# Side-chain substitutions in a minibinder against a TubC docking domain

The target is the TubC N-terminal docking domain-containing protein from Rhodoferax antarcticus, and the starting design is a helical minibinder of 75 residues.

Target sequence: MTPAEMLADLFHDDIDVRLADDGLNVVVSAPTGKLTDHHRRLVRGSKPELIGFLLDVERTTALLIAAAMRCCDRHGDGAQARDDMRQQCKDTPPHLRQDLLDHFNGKPANH

Starting design: MTEDELIEKLAKLIDEYGKDLSEREKKNILNQIEIMIRQYRDGTSEEIFKQRLRSLLSGVKNKEEMIRKIMSYLR

Modelled complex:
Amino acid sequence: MTPAEMLADLFHDDIDVRLADDGLNVVVSAPTGKLTDHHRRLVRGSKPELIGFLLDVERTTALLIAAAMRCCDRHGDGAQARDDMRQQCKDTPPHLRQDLLDHFNGKPANH
Amino acid sequence: MTEDELIEKLAKLIDEYGKDLSEREKKNILNQIEIMIRQYRDGTSEEIFKQRLRSLLSGVKNKEEMIRKIMSYLR
């Protein structure tokens, strides 16, 4: 199971995984009652792979926002519309940000 | 059609085809489609746009039918 697939499965269960501020650990968040021992074992068992993937996601997120801002430039968007787009990019689940970036770059979908 | 009307039609379509998806998954799909449409209107080929939709909708049954309806809304 790839990190992206793992994060997709966790996302289905309302569980988010983020890189800790130090870049050396992960932070798991979920609504009360959603996080089980199964989820904890899954994350713990793949922690290095998740950290590596989430570091890549930070770079992807910067590229995604830059691409989205170029789209905003072409549309003549004002400051509020730009802020909304930045937030939509940041609200995109980590496992989907590369696909969205590829869309802005006009690349074929994975697979 | 107005942007608000388009978004409302897309939300209803996602509810219809995404019955097995969580509410946050459906909301994410709607947000992603909104973003993708902006770039599509800038000249992304229909073929690339549809490939992206297939990837986004990989968990949806009858996704090809759903994609056809999405494309009809954009024409």

The binder lays its second helix across the target. At one end, binder Arg24, Glu25 and Asn28 gather around target Phe11. In the middle, binder Ile35 packs against target Met85, Gln88, Leu100 and Phe104. At the far end, binder Arg38 and Asp42 form salt bridges with target Asp77 and Arg74, respectively. From the third helix, binder Arg52 reaches the stretch around target His103.

All structures and binding effects here are computed, and none is an experimental finding. Each candidate is compared with its parent sequence, the best design up to that point.

## Along the second helix

Once the R24K/N28F variant is considered, binding is expected to decrease relative to the parent sequence. Binder Arg24 normally packs on target Phe11 and forms salt bridges with Asp14 and Asp16, while binder Asn28 lies against target Phe11 and Pro93. The candidate has no reliable docked position. Lysine keeps the charge but offers fewer hydrogen bonds, and phenylalanine adds bulk, so either could be responsible.

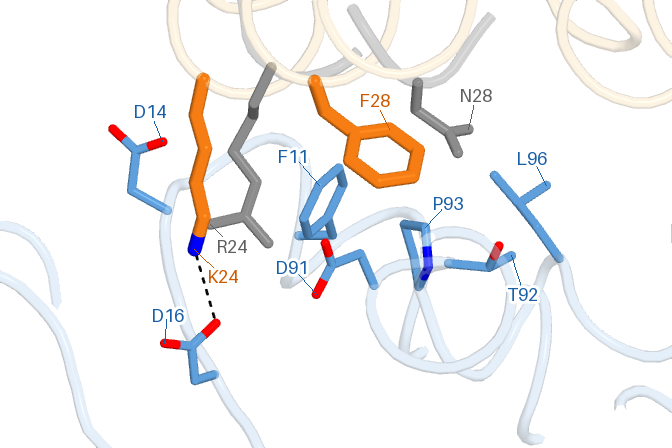
R24K/N28F near target Phe11, Asp14, Asp16 and Pro93, with old side chains gray, new ones orange and target residues blue. In every panel, a dashed line is a polar contact in that particular model; a bond that most other predictions lack is treated as absent in the text.

In the presence of I35L, predicted binding appears unaffected. Leucine meets the same target residues as isoleucine: Met85, Gln88, Leu100 and Phe104. This largely nonpolar patch seems to accept either branching pattern, and the parent sequence stays.

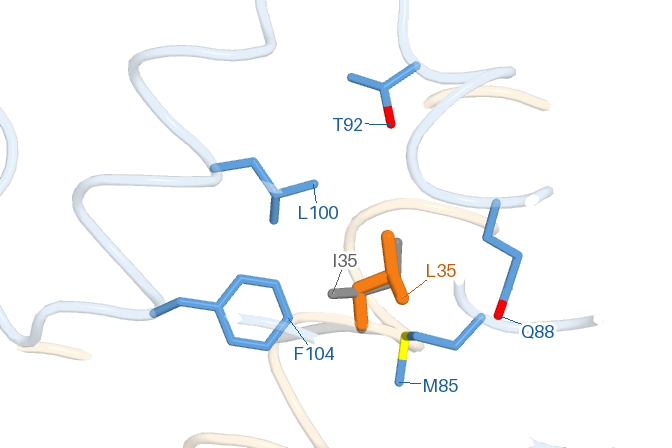
I35L among target Met85, Gln88, Leu100 and Phe104.

Carrying E25V/N28F, the binder is predicted to bind less well than the parent sequence. Binder Glu25 packs on target Phe11 and hydrogen-bonds to His12, a bond that valine cannot make. The model cannot place this candidate with confidence. N28F is common to both weaker candidates, which casts suspicion on it without isolating it.

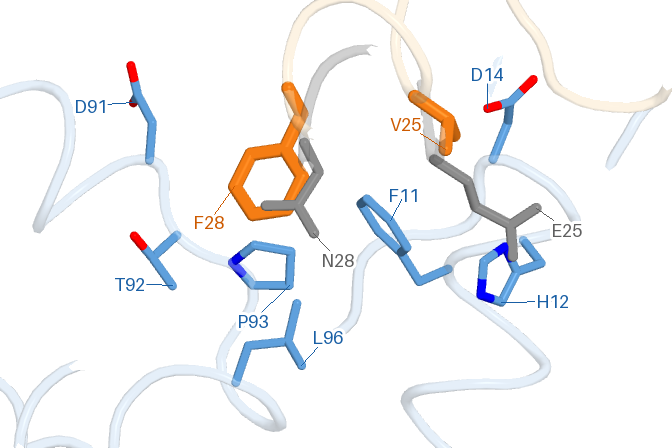
E25V/N28F beside target Phe11, His12 and Pro93.

With N28D/D42E, binding is expected to decrease. Aspartate brings a charge to the spot beside target Phe11 and Pro93, while glutamate lengthens the binder side chain that pairs with target Arg74 and His75. Both look conservative, yet the docking becomes uncertain, leaving no contacts to tell their effects apart.

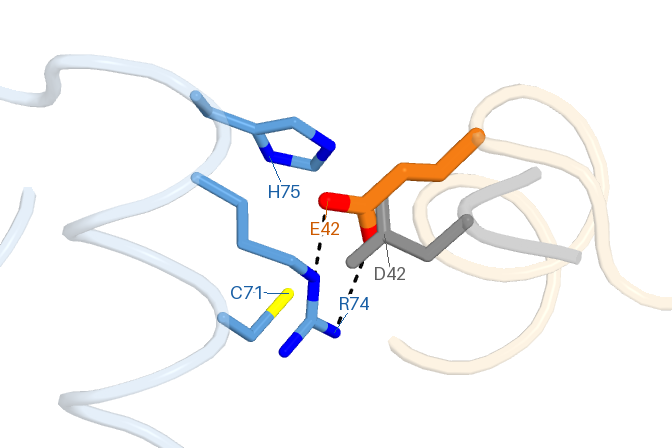
D42E near target Cys71, Arg74 and His75.

## The ends of the interface and the third helix

In the presence of R24I/R52L, modelled binding appears diminished. No dependable complex emerges. Aliphatic side chains can reproduce neither the salt bridges of binder Arg24 nor the hydrogen bonds from binder Arg52 to the backbone of target Lys107 and Pro108, so lost polar anchoring is a plausible cause.

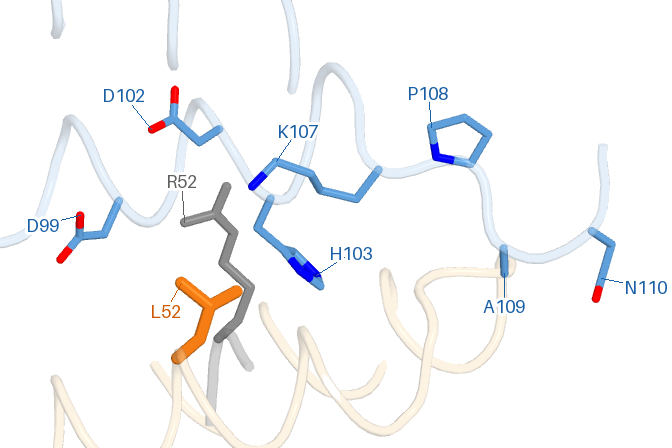
R52L near target Asp102, His103, Lys107 and Pro108.

Carrying D42Y/I48E, the binder is improved in predicted binding. Binder Tyr42 gives up the salt bridge to target Arg74, still packs on His75, and reaches Asp77 with a hydrogen bond. Binder Glu48 has no lasting contact, whereas isoleucine touched target Gly106. Elsewhere, binder Gln32 and Arg52 gain hydrogen bonds to target Thr92 and His103, respectively, while binder Met36 and Gln39 lose theirs to target His103 and Arg74. The tyrosine is an appealing explanation, but this comparison supports only the pair. Both substitutions enter the parent sequence.

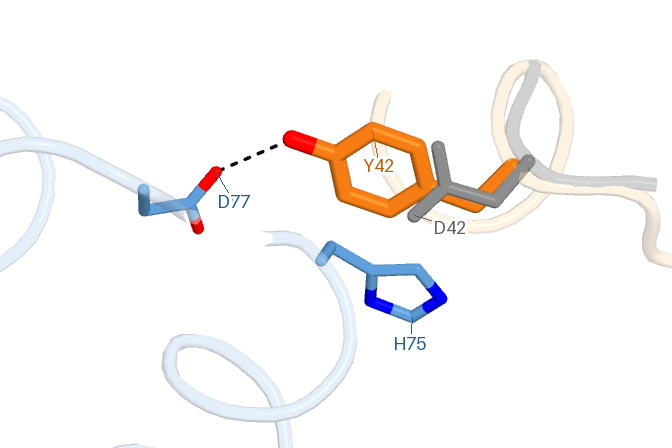
D42Y with target His75 and Asp77, the old binder laid onto the new pose.

Once N28D/R52Y is introduced, binding is expected to fall below that of the new parent sequence. Binder residue 28 still rests on target Pro93. Binder Tyr52 keeps the packing on target His103 but loses arginine's hydrogen bonds to that residue and to the Lys107 backbone. That loss may matter, as may the added charge at position 28.

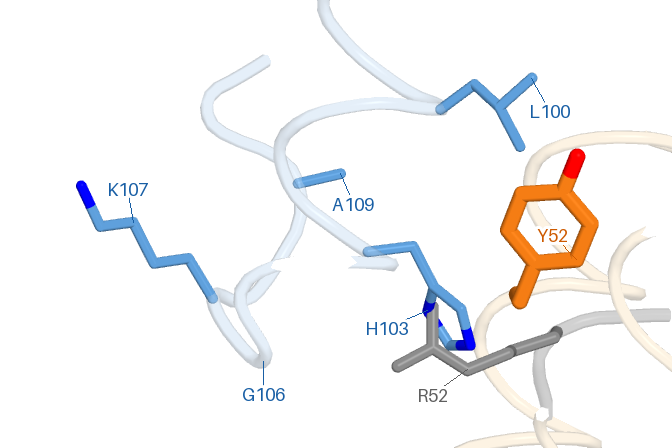
R52Y near target His103, Gly106 and Lys107.

In the presence of Y42N, predicted binding appears diminished. Asparagine still touches target His75, but the hydrogen bond to Asp77 disappears. This single substitution shows that the model values binder Tyr42, probably for its reach and its hydroxyl group.

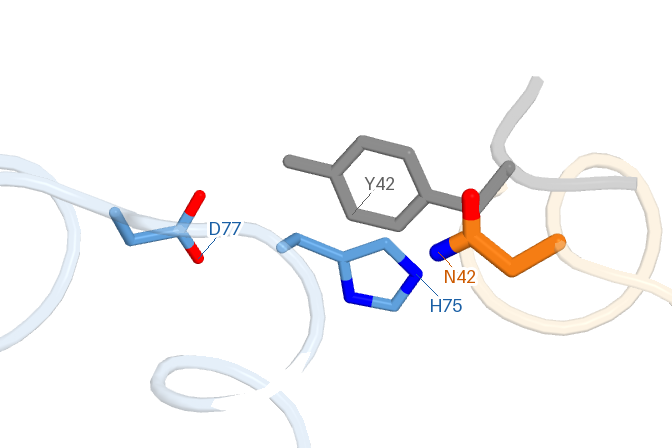
Y42N beside target His75 and Asp77.

## The flanking loops and the central patch

Carrying D20S, the binder is essentially unchanged in predicted binding. This binder loop position only grazes target His12, as either aspartate or serine, so its charge seems to matter little. The substitution is not retained.

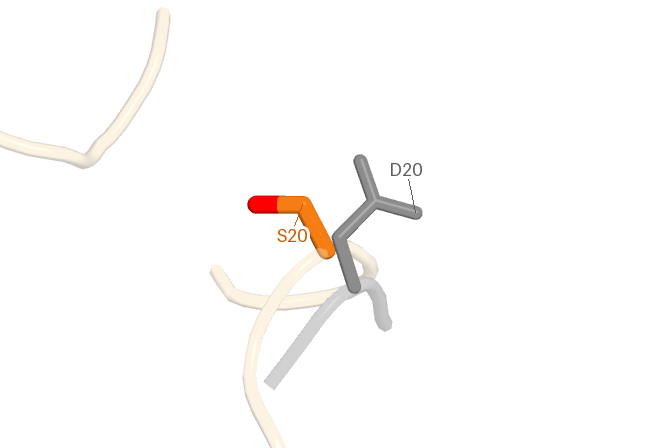
D20S, with no target residue close enough to be drawn.

With I35K, binding is expected to decrease sharply, and the model finds no convincing placement for the binder. Lysine would bring a charge into the patch formed by target Met85, Leu100 and Phe104. Since leucine is tolerated here, the likely problem is the cost of burying that charge.

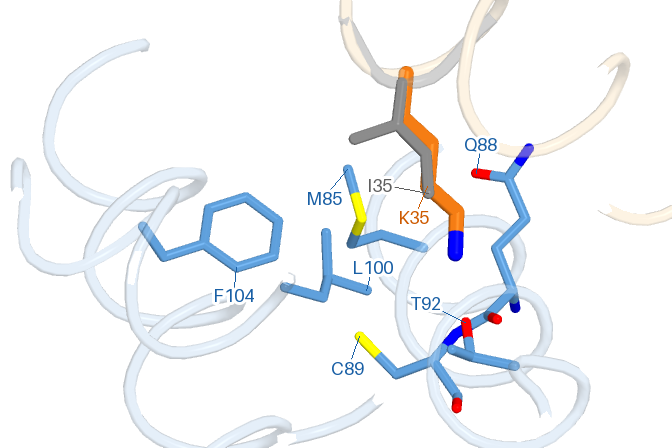
I35K near target Met85, Gln88, Leu100 and Phe104, the variant laid onto the earlier design's pose.

In the presence of E34R/T44M, predicted binding appears greatly enhanced. Binder residue 34 only brushes target Gln88, before and after, and binder Met44 makes a glancing contact with target His103 where threonine had no steady partner. These contacts do not explain so large a gain. The pair passes into the parent sequence.

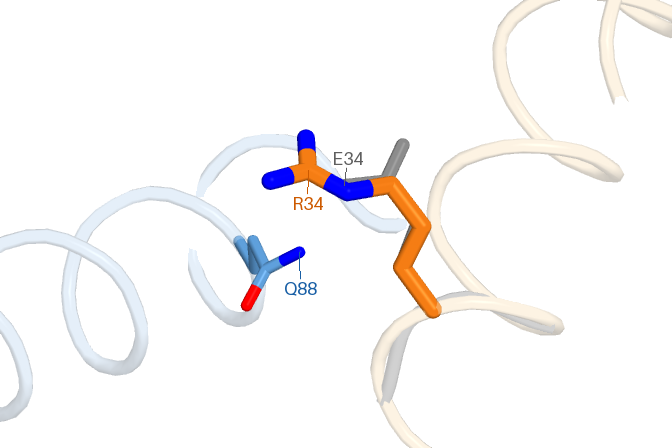
E34R beside target Gln88.

## The face toward target Phe104, Asp77 and Gln88

Carrying Q39L, the binder is predicted to bind better than the parent sequence. Glutamine lies against target His103, whereas leucine packs on Phe104, plausibly extending the nonpolar contact around binder Ile35. Binder Tyr42 also gains packing on target Cys71. Binder Arg52 trades its hydrogen bond to the target Lys107 backbone for one to the His103 backbone, and binder Arg24 exchanges its salt bridge with target Asp14 for a bond to that residue's backbone. Q39L is carried forward.

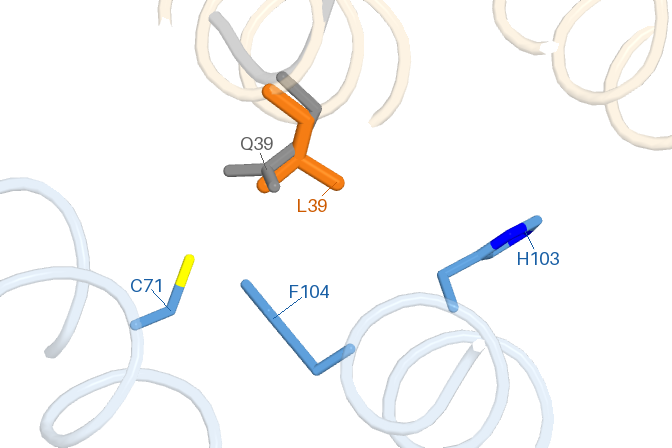
Q39L among target Cys71, His103 and Phe104.

Once the R38D variant is considered, binding is expected to drop steeply. Binder Arg38 forms a salt bridge with target Asp77, hydrogen-bonds to the Ala81 backbone, and packs on Ala81 and Met85. Aspartate scarcely reaches Met85, and binder Asn31 also loses its hold on target Gln88. A short acidic side chain probably suits this site poorly in both length and charge.

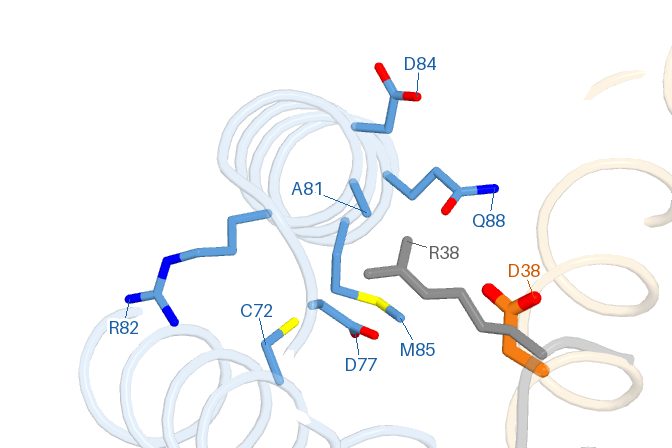
R38D near target Asp77, Ala81, Met85 and Gln88.

In the presence of S22T/N31L, modelled binding appears unaffected. Binder Thr22 packs on target His12, which serine only skims. Binder Leu31 gives up asparagine's hydrogen bonds to target Gln88 and packs on Gln88 and Asp91. Added packing may offset the lost bonds, and the parent sequence stands.

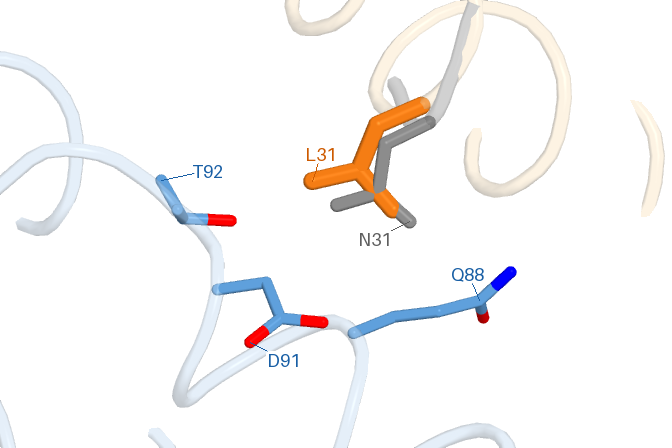
N31L beside target Gln88, Asp91 and Thr92.

## The Phe11 end and the His75 end

Carrying R24Y, the binder is predicted to bind about as well as the parent sequence. The salt bridge to target Asp16 goes, but the ring lies across target Phe11, Asp14, Ile15, Asp16 and Pro31, and binder Ser22 gains hydrogen bonds to target Asp14 and the Phe11 backbone. These contacts appear to compensate for the charge. Arg24 remains in the parent sequence.

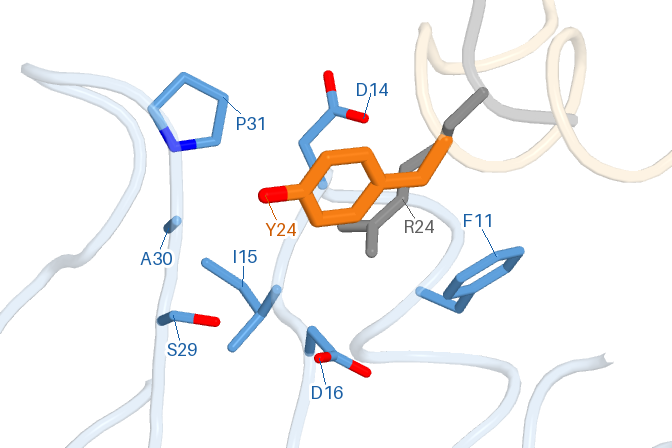
R24Y against target Phe11, Asp14, Ile15, Asp16 and Pro31.

With E25Q/R34N, binding is expected to decrease. Binder Gln25 loses glutamate's packing on target Phe11 and bonds to the backbone of His12 instead of its side chain. Binder Asn34 stays as marginal to target Gln88 as arginine, although the substitution removes part of the earlier favorable pair. Either change could account for the decline.

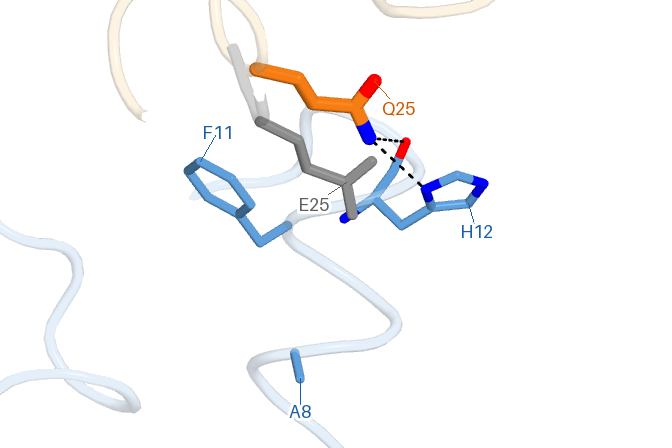
E25Q near target Ala8, Phe11 and His12.

In the presence of Q32R/R38Y, predicted binding appears strongly diminished. Binder Arg32 exchanges a hydrogen bond to target Thr92 for a salt bridge with Asp99 and packing on Leu100. Binder Tyr38 hydrogen-bonds to target His75 and Asp77 but lacks arginine's salt bridge, and binder Tyr42 loses its contacts with target Cys71 and Asp77. The tyrosines may compete for one site, though Q32R could also contribute. New contacts need not add up to a better interface.

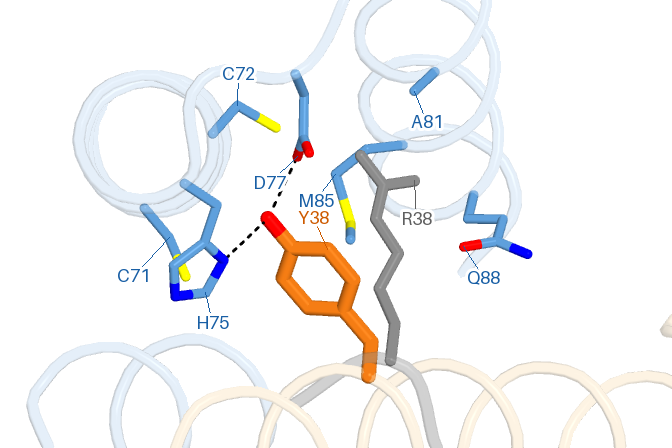
R38Y among target Cys71, His75, Asp77 and Met85.

Carrying Y42H/M71L, the binder is impaired in predicted binding. Binder His42 keeps the packing on target His75 but no longer engages Cys71 or Asp77, while binder residue 71 has no persistent target contact in either form. The resemblance to Y42N points to the shorter side chain at position 42, although an effect of M71L cannot be excluded.

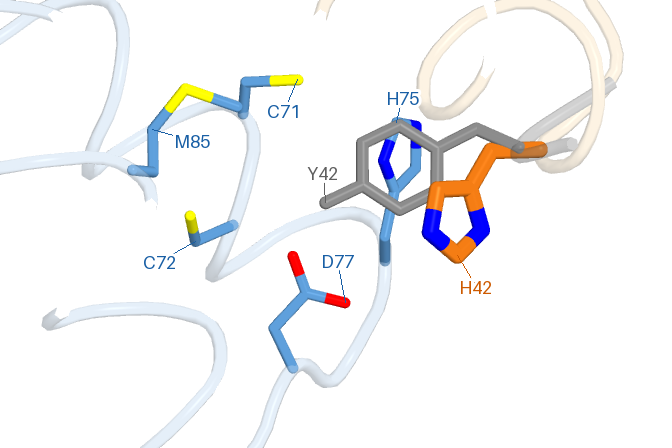
Y42H near target Cys71, His75 and Asp77.

## What the target asks of a binder

The best design overall carries E34R/Q39L/D42Y/T44M/I48E. It is predicted to bind far better than the starting design, with a confidently modelled interface.

Final design: MTEDELIEKLAKLIDEYGKDLSEREKKNILNQIRIMIRLYRYGMSEEEFKQRLRSLLSGVKNKEEMIRKIMSYLR

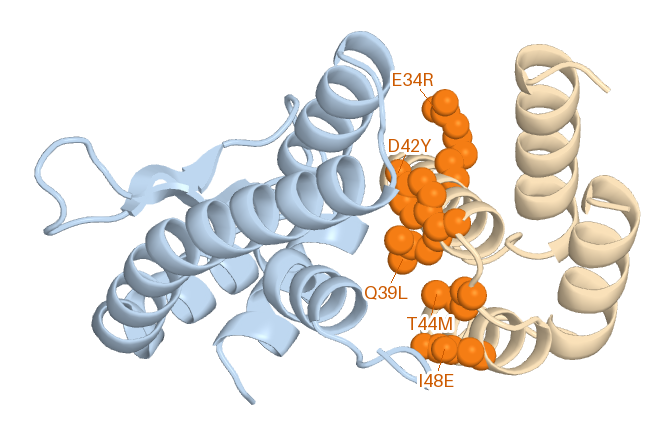
The whole final complex, with the target pale blue, the binder pale orange and side chains that differ from the start as orange spheres.

The predictions favor a nonpolar center on the binder's second helix: isoleucine or leucine at position 35 against target Met85 and Leu100, and leucine at 39 against target Phe104. Next to it, they favor binder Arg38 and Tyr42, which both engage target Asp77, the tyrosine also covering Cys71 and His75.

At the target Phe11 end, binder position 24 accepts arginine or tyrosine. Binder Glu25, Asn28, Gln32 and Arg52 are the cautious choices, since every candidate replacing them is predicted to be weaker, though always with a second substitution present. Binder Arg34 and Met44 are favored together for reasons the contacts leave open, and Glu48 is supported only alongside Tyr42. Binder positions 20, 22 and 31 tolerate the changes tried.

The predictions argue most clearly against lysine at binder position 35, aspartate at 38, and shorter polar replacements for Tyr42.